The target was a ribosomal protein from Clostridioides difficile.

Target sequence: MSGDDSTLLDLKKGKVNLILIAEDASNNTKKLFKDKSTFRNIPYLFFSTKEEIGFAIGKSPRAVVGIKDENFSKKIIELIEI

Starting antibody Fv, numbered sequentially along each chain: VH: DVQLVESGGGLVQPGGSRKLSCSASGFTFSDSNMHWVRQAPEKGLEWVAYIIRRGRGDYYADTVKGRFTISRDDPKNTLFLQMTSLRSEDTAMYYCVRIHITRDDRQSWFWGQGTTLTVSS VL: DIVMTQATSSVPVTPGESVSISCRSSKSLLYSDGKNDLYWFLQRPGQSPQLLIYRASNRASGVPDRFSGSGSGTAFTLTISRLEAEDVGVYYCMQRRLVRYTFGAGTKLELK

In silico complex, binder last:
Amino acid sequence: MSGDDSTLLDLKKGKVNLILIAEDASNNTKKLFKDKSTFRNIPYLFFSTKEEIGFAIGKSPRAVVGIKDENFSKKIIELIEI
Amino acid sequence: DVQLVESGGGLVQPGGSRKLSCSASGFTFSDSNMHWVRQAPEKGLEWVAYIIRRGRGDYYADTVKGRFTISRDDPKNTLFLQMTSLRSEDTAMYYCVRIHITRDDRQSWFWGQGTTLTVSS
Amino acid sequence: DIVMTQATSSVPVTPGESVSISCRSSKSLLYSDGKNDLYWFLQRPGQSPQLLIYRASNRASGVPDRFSGSGSGTAFTLTISRLEAEDVGVYYCMQRRLVRYTFGAGTKLELK
Repeated sequence: MSGDDSTLLDLKKGKVNLILIAEDASNNTKKLFKDKSTFRNIPYLFFSTKEEIGFAIGKSPRAVVGIKDENFSKKIIELIEI
Repeated sequence: DVQLVESGGGLVQPGGSRKLSCSASGFTFSDSNMHWVRQAPEKGLEWVAYIIRRGRGDYYADTVKGRFTISRDDPKNTLFLQMTSLRSEDTAMYYCVRIHITRDDRQSWFWGQGTTLTVSS
Repeated sequence: DIVMTQATSSVPVTPGESVSISCRSSKSLLYSDGKNDLYWFLQRPGQSPQLLIYRASNRASGVPDRFSGSGSGTAFTLTISRLEAEDVGVYYCMQRRLVRYTFGAGTKLELK
């Protein structure tokens, strides 16, 4: 899932297990999604670039991606621990 | 070689604030994810928070969300836990923890000696 | 959150015997990669916890082969063969299946 409005809606619904925020996202976007993630106590990670994230999900560049799958979220966190 | 030394505990009144520190050596601190884990005599071990290398993420236990802030000073090899609105149930030994995982999933966990926080009225 | 249960709080032991400690989780710890995210720690008196077993059955570096872990899903066992006096202390199981990892209440091994 991607896009600021779609991710924000899913955060409000409690559907997201991990938020990925592109490192080259605007400071406003970084703050917004960090603050929303923290308020909902959902893990977040500054990771990669908008272009790389978009490519990985088969879409245009994306500043924010919400990961809904608990297993995939855990695997991403584990890779960061390496 | 890996050393983690916590400090900053002590006696604090309910509602008070305290900042814990953890001095790290023997590894590249800026490349490491760091954790705080606490242990209360009657509540056992509880994970408190983590911070991703270079400050690229953090996450908190529900019991401390909104009251505790984990942070790091990578040039000084120091991990912090800023605690506010302290409650009696925050009384515990606080451990700084480094988890090291290799690409083939071999794991090493390094714990400091701990620093004791007592929240008492 | 995943609740970790160690039903036995204390086990009196004698050096040389074999001892098993049980741990159950409220949710399966088996991940899609076939690994169980179950960990065992030992805390000796006056010391910080030390990792014994990761991913249910792998010994951490420096851990003697008398320690072995087994189990899958929701039920796990730590077995200590030929127990030595230095093995006394409190044994904790822990899950990392979720990012919010949680510990069992501990099982204390103490000399008879």

All structures and binding outcomes here are computed predictions, untested by experiment.

## Step 1: heavy-chain N33R

Heavy-chain N33R made predicted binding go down. In CDR-H1, asparagine had rested against target E81, and arginine added a salt bridge to it. Heavy-chain Y50 also reached target E81, and heavy-chain D58 paired with target K34. However, heavy-chain Y59 lost its hold on target N41 and I42, so accommodating the long arginine may have cost more than the bridge returned.

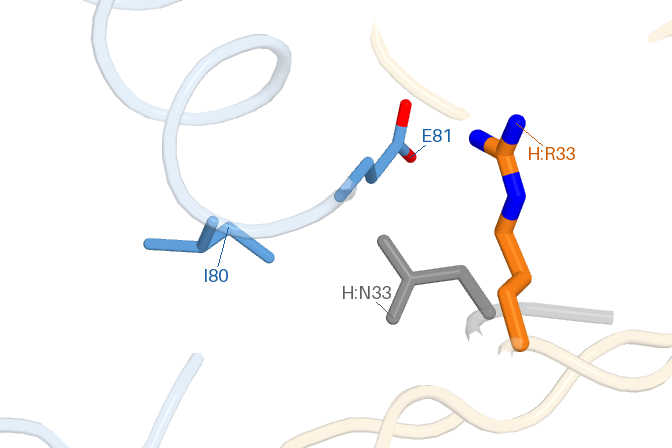
Heavy-chain N33R beside target I80 and E81, with the old side chain gray, the new one orange and target residues blue. Dashes in these pictures mark polar contacts in a single prediction; some don't hold up in repeat predictions, and the text doesn't count them.

## Step 2: heavy-chain R56K

The verdict on heavy-chain R56K was improved predicted binding, and it became the baseline. Like arginine, lysine at this CDR-H2 position formed a salt bridge with target E23 and a backbone-to-backbone hydrogen bond with target F46. The unchanged contacts did not explain the gain.

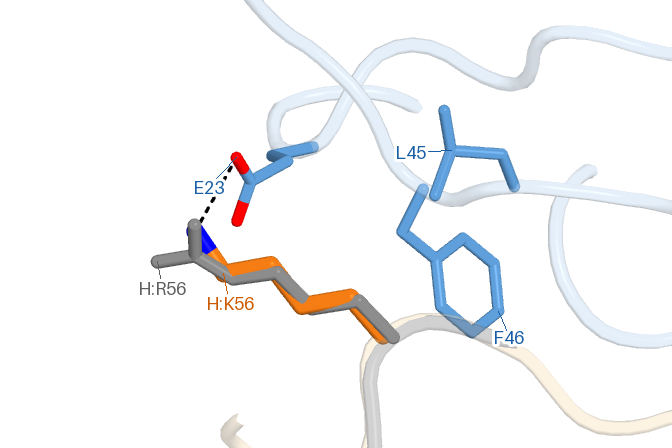
Heavy-chain R56K with target E23, L45 and F46.

## Step 3: light-chain V99N

Once light-chain V99N was in the sequence, predicted affinity was much lower. The CDR-L3 valine had packed against target I77, whereas asparagine only grazed target P43, I77 and E81. Some polar contacts appeared elsewhere, but light-chain Y31 and R96 lost hydrogen bonds to target N71 and K74, respectively. A polar amide was probably a poor partner for this hydrophobic patch.

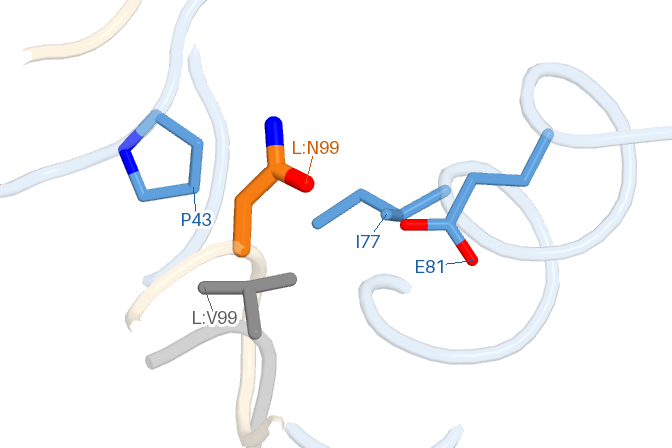
Light-chain V99N with target P43, I77 and E81.

## Step 4: heavy-chain D58E

For predicted binding, heavy-chain D58E was inconsequential, and it was not kept. Either acid at this CDR-H2 position hydrogen-bonded to target Y44 and lay against it. The site apparently had room for an extra methylene with the carboxylate preserved.

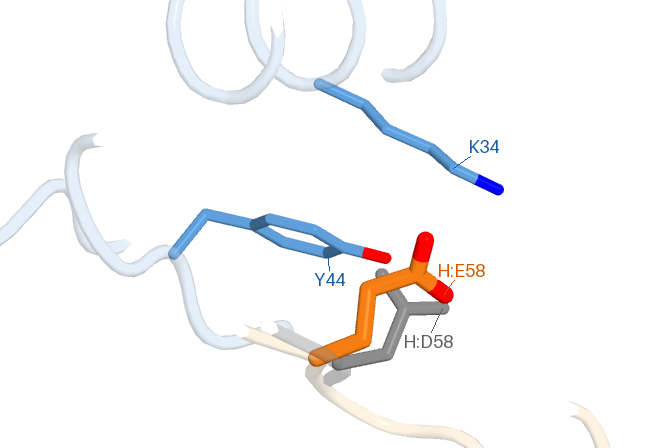
Heavy-chain D58E with target K34 and Y44.

## Step 5: light-chain D37E

The binder bearing light-chain D37E was predicted to fall far short of the baseline. The CDR-L1 aspartate had formed a salt bridge with target K74 while sitting near the like charge of target E78. The variant could not be placed reliably on the target, leaving no contacts to interpret. Since the charge was unchanged, the added length may have been the problem.

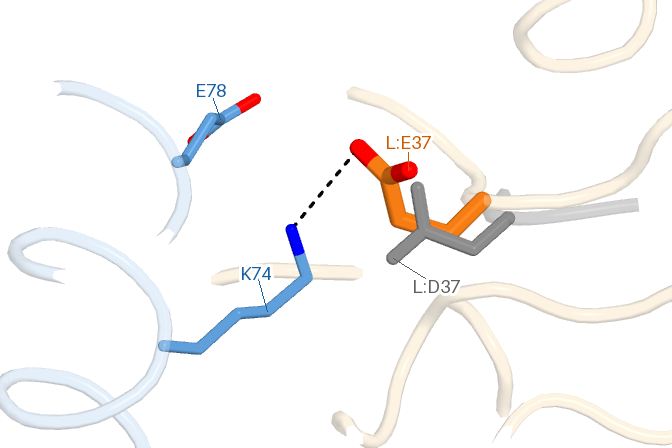
Light-chain D37E with target K74 and E78.

## Step 6: light-chain R97Y

With light-chain R97Y, predicted binding went up, and the substitution was carried forward. The CDR-L3 arginine had hydrogen-bonded to target N71. Tyrosine instead hydrogen-bonded to target E70 and packed against it, plausibly benefiting from a broad ring tipped with a polar group.

Elsewhere, heavy-chain N33 and Y50 gained hydrogen bonds to target E81, while heavy-chain I52, D58 and Y59 gave up some contacts. Part of the gain may therefore have come from a wider resettling of the interface.

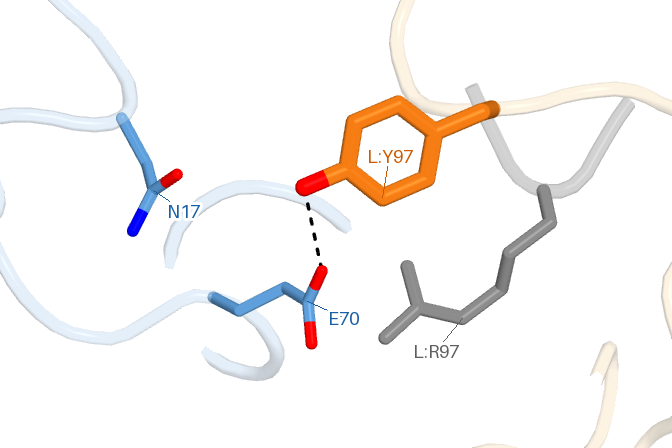
Light-chain R97Y with target N17 and E70, the old binder superimposed on the new pose.

## Step 7: light-chain D33N

The verdict on light-chain D33N was essentially unchanged predicted binding, so the baseline stood. The CDR-L1 aspartate had bridged to target K74 but also lay close to target E78, which asparagine merely brushed. Removing the charge eliminated an attraction and a repulsion together, and these may have canceled.

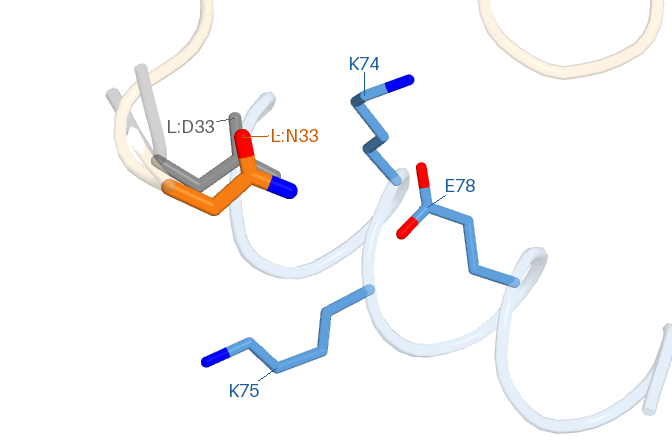
Light-chain D33N with target K74, K75 and E78.

## Step 8: light-chain Y101D

Once light-chain Y101D was introduced, predicted affinity dropped sharply. The CDR-L3 tyrosine had made only glancing contact with target E81, and the variant yielded no dependable pose. So faint a contact could not explain the loss. The ring may have supported the binder's own loops, or a new acid near target E81 may have been repelled.

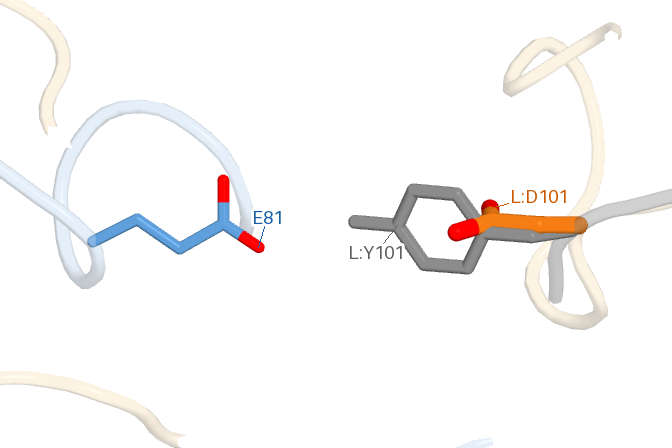
Light-chain Y101D with target E81, the variant superimposed on the earlier design's pose.

## Step 9: heavy-chain R103Q + light-chain R96L

For predicted binding, heavy-chain R103Q + light-chain R96L was harmful. Heavy-chain position 103, in CDR-H3, only skimmed target I82 before and after. In CDR-L3, light-chain R96 had formed a salt bridge with target E81, which leucine hardly reached. Heavy-chain N33 also moved its hydrogen bond from the backbone of target E81 to that of I80. The lost bridge was the likelier cause, though neither substitution was tested alone.

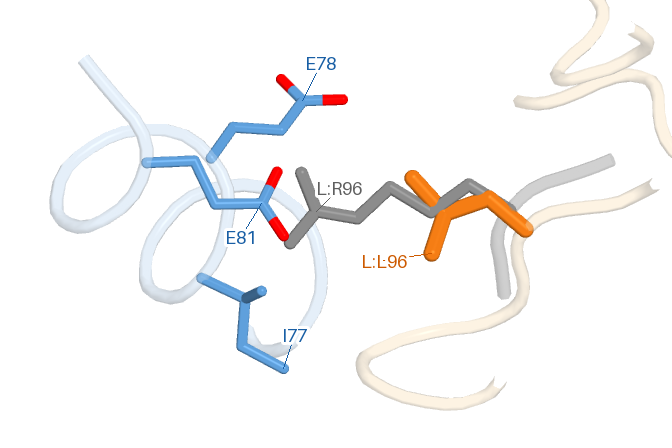
Light-chain R96L with target I77, E78 and E81.

## Step 10: heavy-chain N33H + light-chain Y31S

The binder bearing heavy-chain N33H + light-chain Y31S was predicted to perform like the baseline and was set aside. Histidine kept asparagine's packing and backbone hydrogen bond at target E81 and extended these to target I80. In CDR-L1, serine gave up most of tyrosine's contact with target K74, and neighboring light-chain S32 let go of target N71. A heavy-chain gain may have offset a light-chain loss, but the effects were not separated.

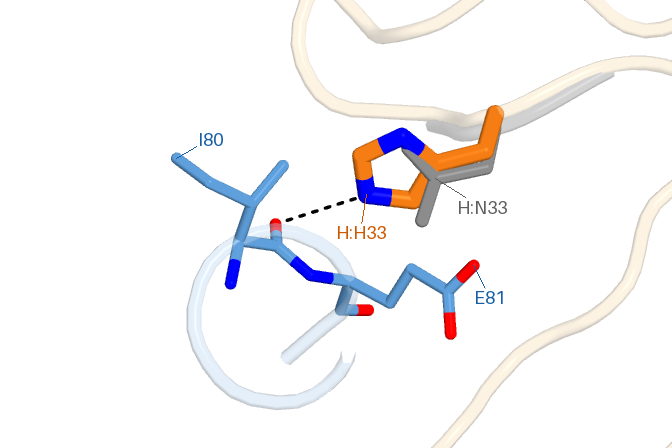
Heavy-chain N33H with target I80 and E81.

## Step 11: heavy-chain H100E

With heavy-chain H100E, predicted binding stayed put, and the substitution was dropped. Neither side chain at this CDR-H3 position touched the target consistently, which probably explained why a new charge mattered so little.

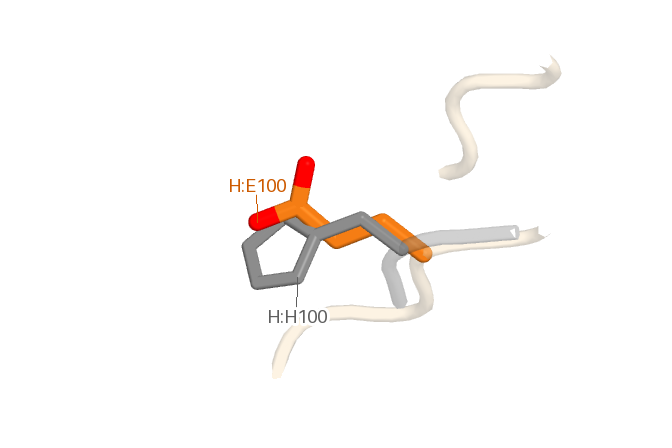
Heavy-chain H100E, with no target residue near enough to be drawn.

## Step 12: heavy-chain G55S + I101R

The verdict on heavy-chain G55S + I101R was improved predicted binding, and both entered the baseline. Position 55, in CDR-H2, remained at the fringe of target F46. In CDR-H3, isoleucine had only grazed target E81 and I82. Arginine formed a salt bridge with target E81, hydrogen-bonded to the backbone of target E78, and packed against E78 and I82.

A long, positive side chain suited this acidic helix end and was the more plausible source of the gain, although no variant isolated it.

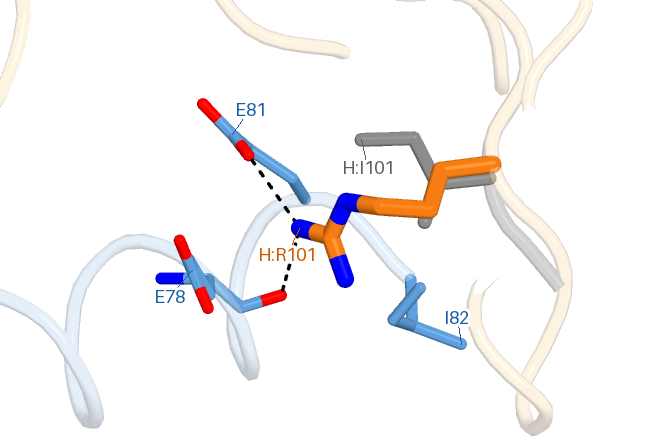
Heavy-chain I101R with target E78, E81 and I82.

## Step 13: heavy-chain D58L

Once heavy-chain D58L was in place, predicted affinity was lower. In this baseline, aspartate had a salt bridge with target K34 and hydrogen-bonded to target Y44 through side chain and backbone. Leucine only packed against target Y44, and heavy-chain K65 lost its hydrogen bond to target N41. Given that glutamate had been tolerated, the carboxylate seemed to matter more than exact length.

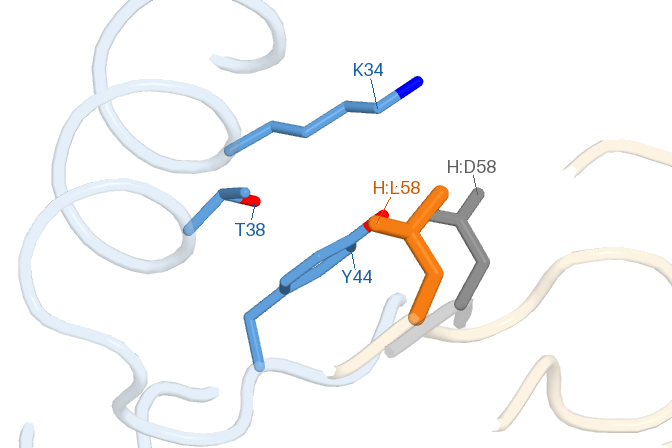
Heavy-chain D58L with target K34, T38 and Y44.

## Step 14: light-chain L98F

For predicted binding, light-chain L98F was detrimental. The CDR-L3 leucine had nestled among target N17, P43, S73, K74 and I77. Phenylalanine kept these neighbors and added target E70, but light-chain S32 lost its hydrogen bonds to target N71, and heavy-chain K65 its bond to the backbone of target F39. The larger ring may have wedged the surrounding contacts apart.

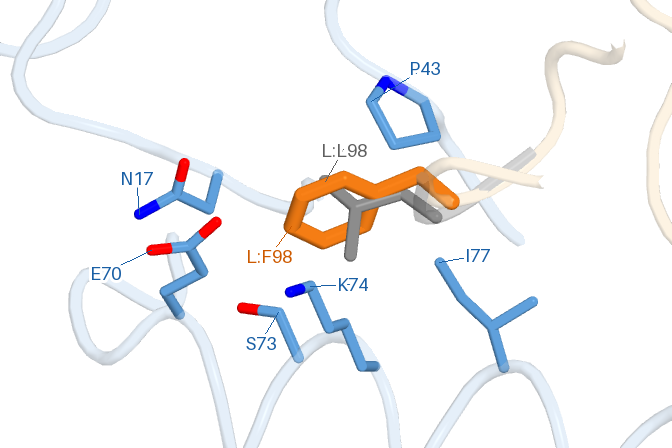
Light-chain L98F with target N17, P43, E70, S73, K74 and I77.

## Step 15: light-chain D37K

The binder bearing light-chain D37K was predicted to underperform the baseline by a wide margin. Lysine turned aspartate's like-charge encounter with target E78 into a salt bridge. Yet heavy-chain N33 shifted from target E81 to I80, and heavy-chain R53 stopped packing against target I82. Glutamate had also fared very poorly here, suggesting that a longer side chain of either charge fit badly.

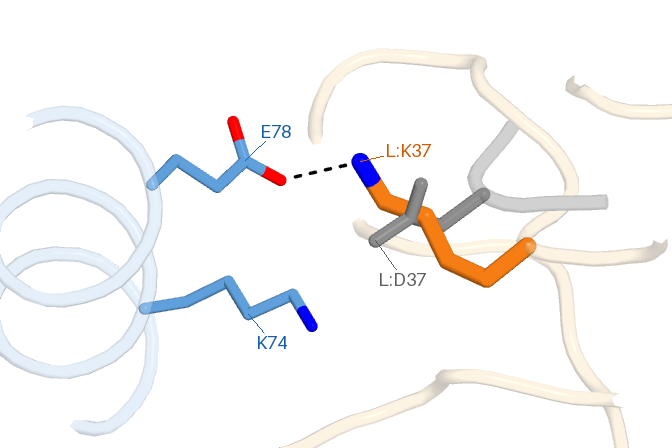
Light-chain D37K with target K74 and E78.

## Step 16: heavy-chain G57I

With heavy-chain G57I, predicted binding went down steeply. The CDR-H2 glycine had scarcely met target Y44, while isoleucine packed along the strand formed by target Y44, L45 and F46. Next door, heavy-chain K56 lost its salt bridge with target E23, its backbone pairing with F46 and its packing on I80. Glycine's small size or flexibility probably let the loop lie close enough for those interactions.

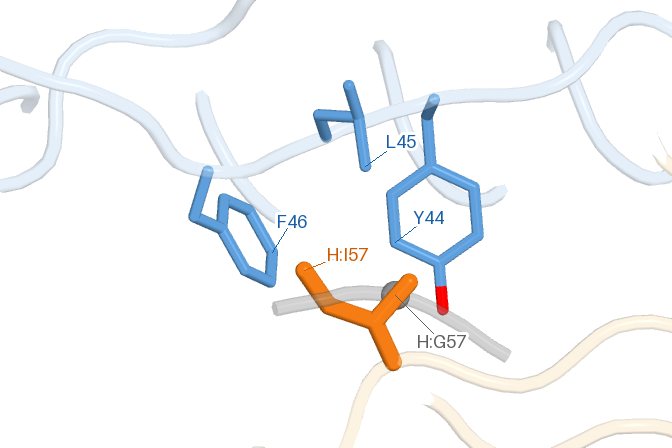
Heavy-chain G57I with target Y44, L45 and F46.

## The resulting design

The best design came from step 12 and carried heavy-chain G55S + R56K + I101R with light-chain R97Y. Its modelled interface was confident, and it was predicted to bind far better than the starting antibody.

Final sequence: VH: DVQLVESGGGLVQPGGSRKLSCSASGFTFSDSNMHWVRQAPEKGLEWVAYIIRRSKGDYYADTVKGRFTISRDDPKNTLFLQMTSLRSEDTAMYYCVRIHRTRDDRQSWFWGQGTTLTVSS VL: DIVMTQATSSVPVTPGESVSISCRSSKSLLYSDGKNDLYWFLQRPGQSPQLLIYRASNRASGVPDRFSGSGSGTAFTLTISRLEAEDVGVYYCMQRYLVRYTFGAGTKLELK

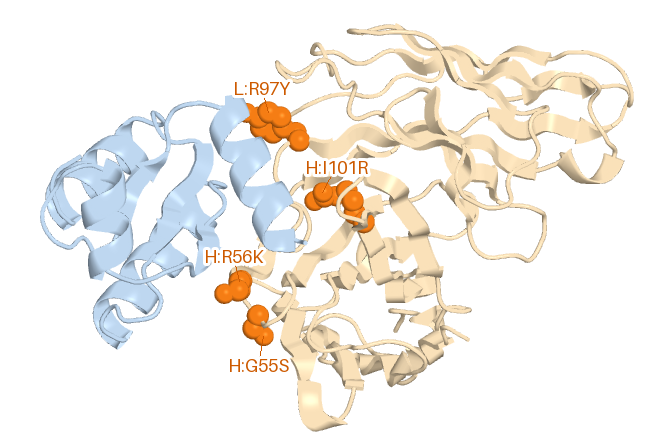
The whole final complex, with the target pale blue, the binder pale orange and side chains that differ from the start as orange spheres.

## What the predictions favored

At the target's acidic C-terminal end, the predictions favored arginines at heavy-chain 101 and light-chain 96 paired with target E81, though both were tested only alongside other substitutions. Heavy-chain N33, Y50 and R53 supplied hydrogen bonds around them.

Along the target's Y44 to F46 strand, they favored lysine at heavy-chain 56 reaching target E23, glycine at 57, and an acid at 58 facing target K34 and Y44.

Against target P43 and I77, the preference was for modest aliphatic side chains, light-chain L98 and V99, with light-chain Y97 packing and hydrogen-bonding at target E70.

The substitutions to avoid were longer charged side chains at light-chain 37, arginine at heavy-chain 33, added bulk at heavy-chain 57 or light-chain 98, leucine at heavy-chain 58, a polar amide at light-chain 99, and aspartate in place of light-chain Y101. New salt bridges or extra packing often came with weaker predicted binding when established contacts were lost elsewhere.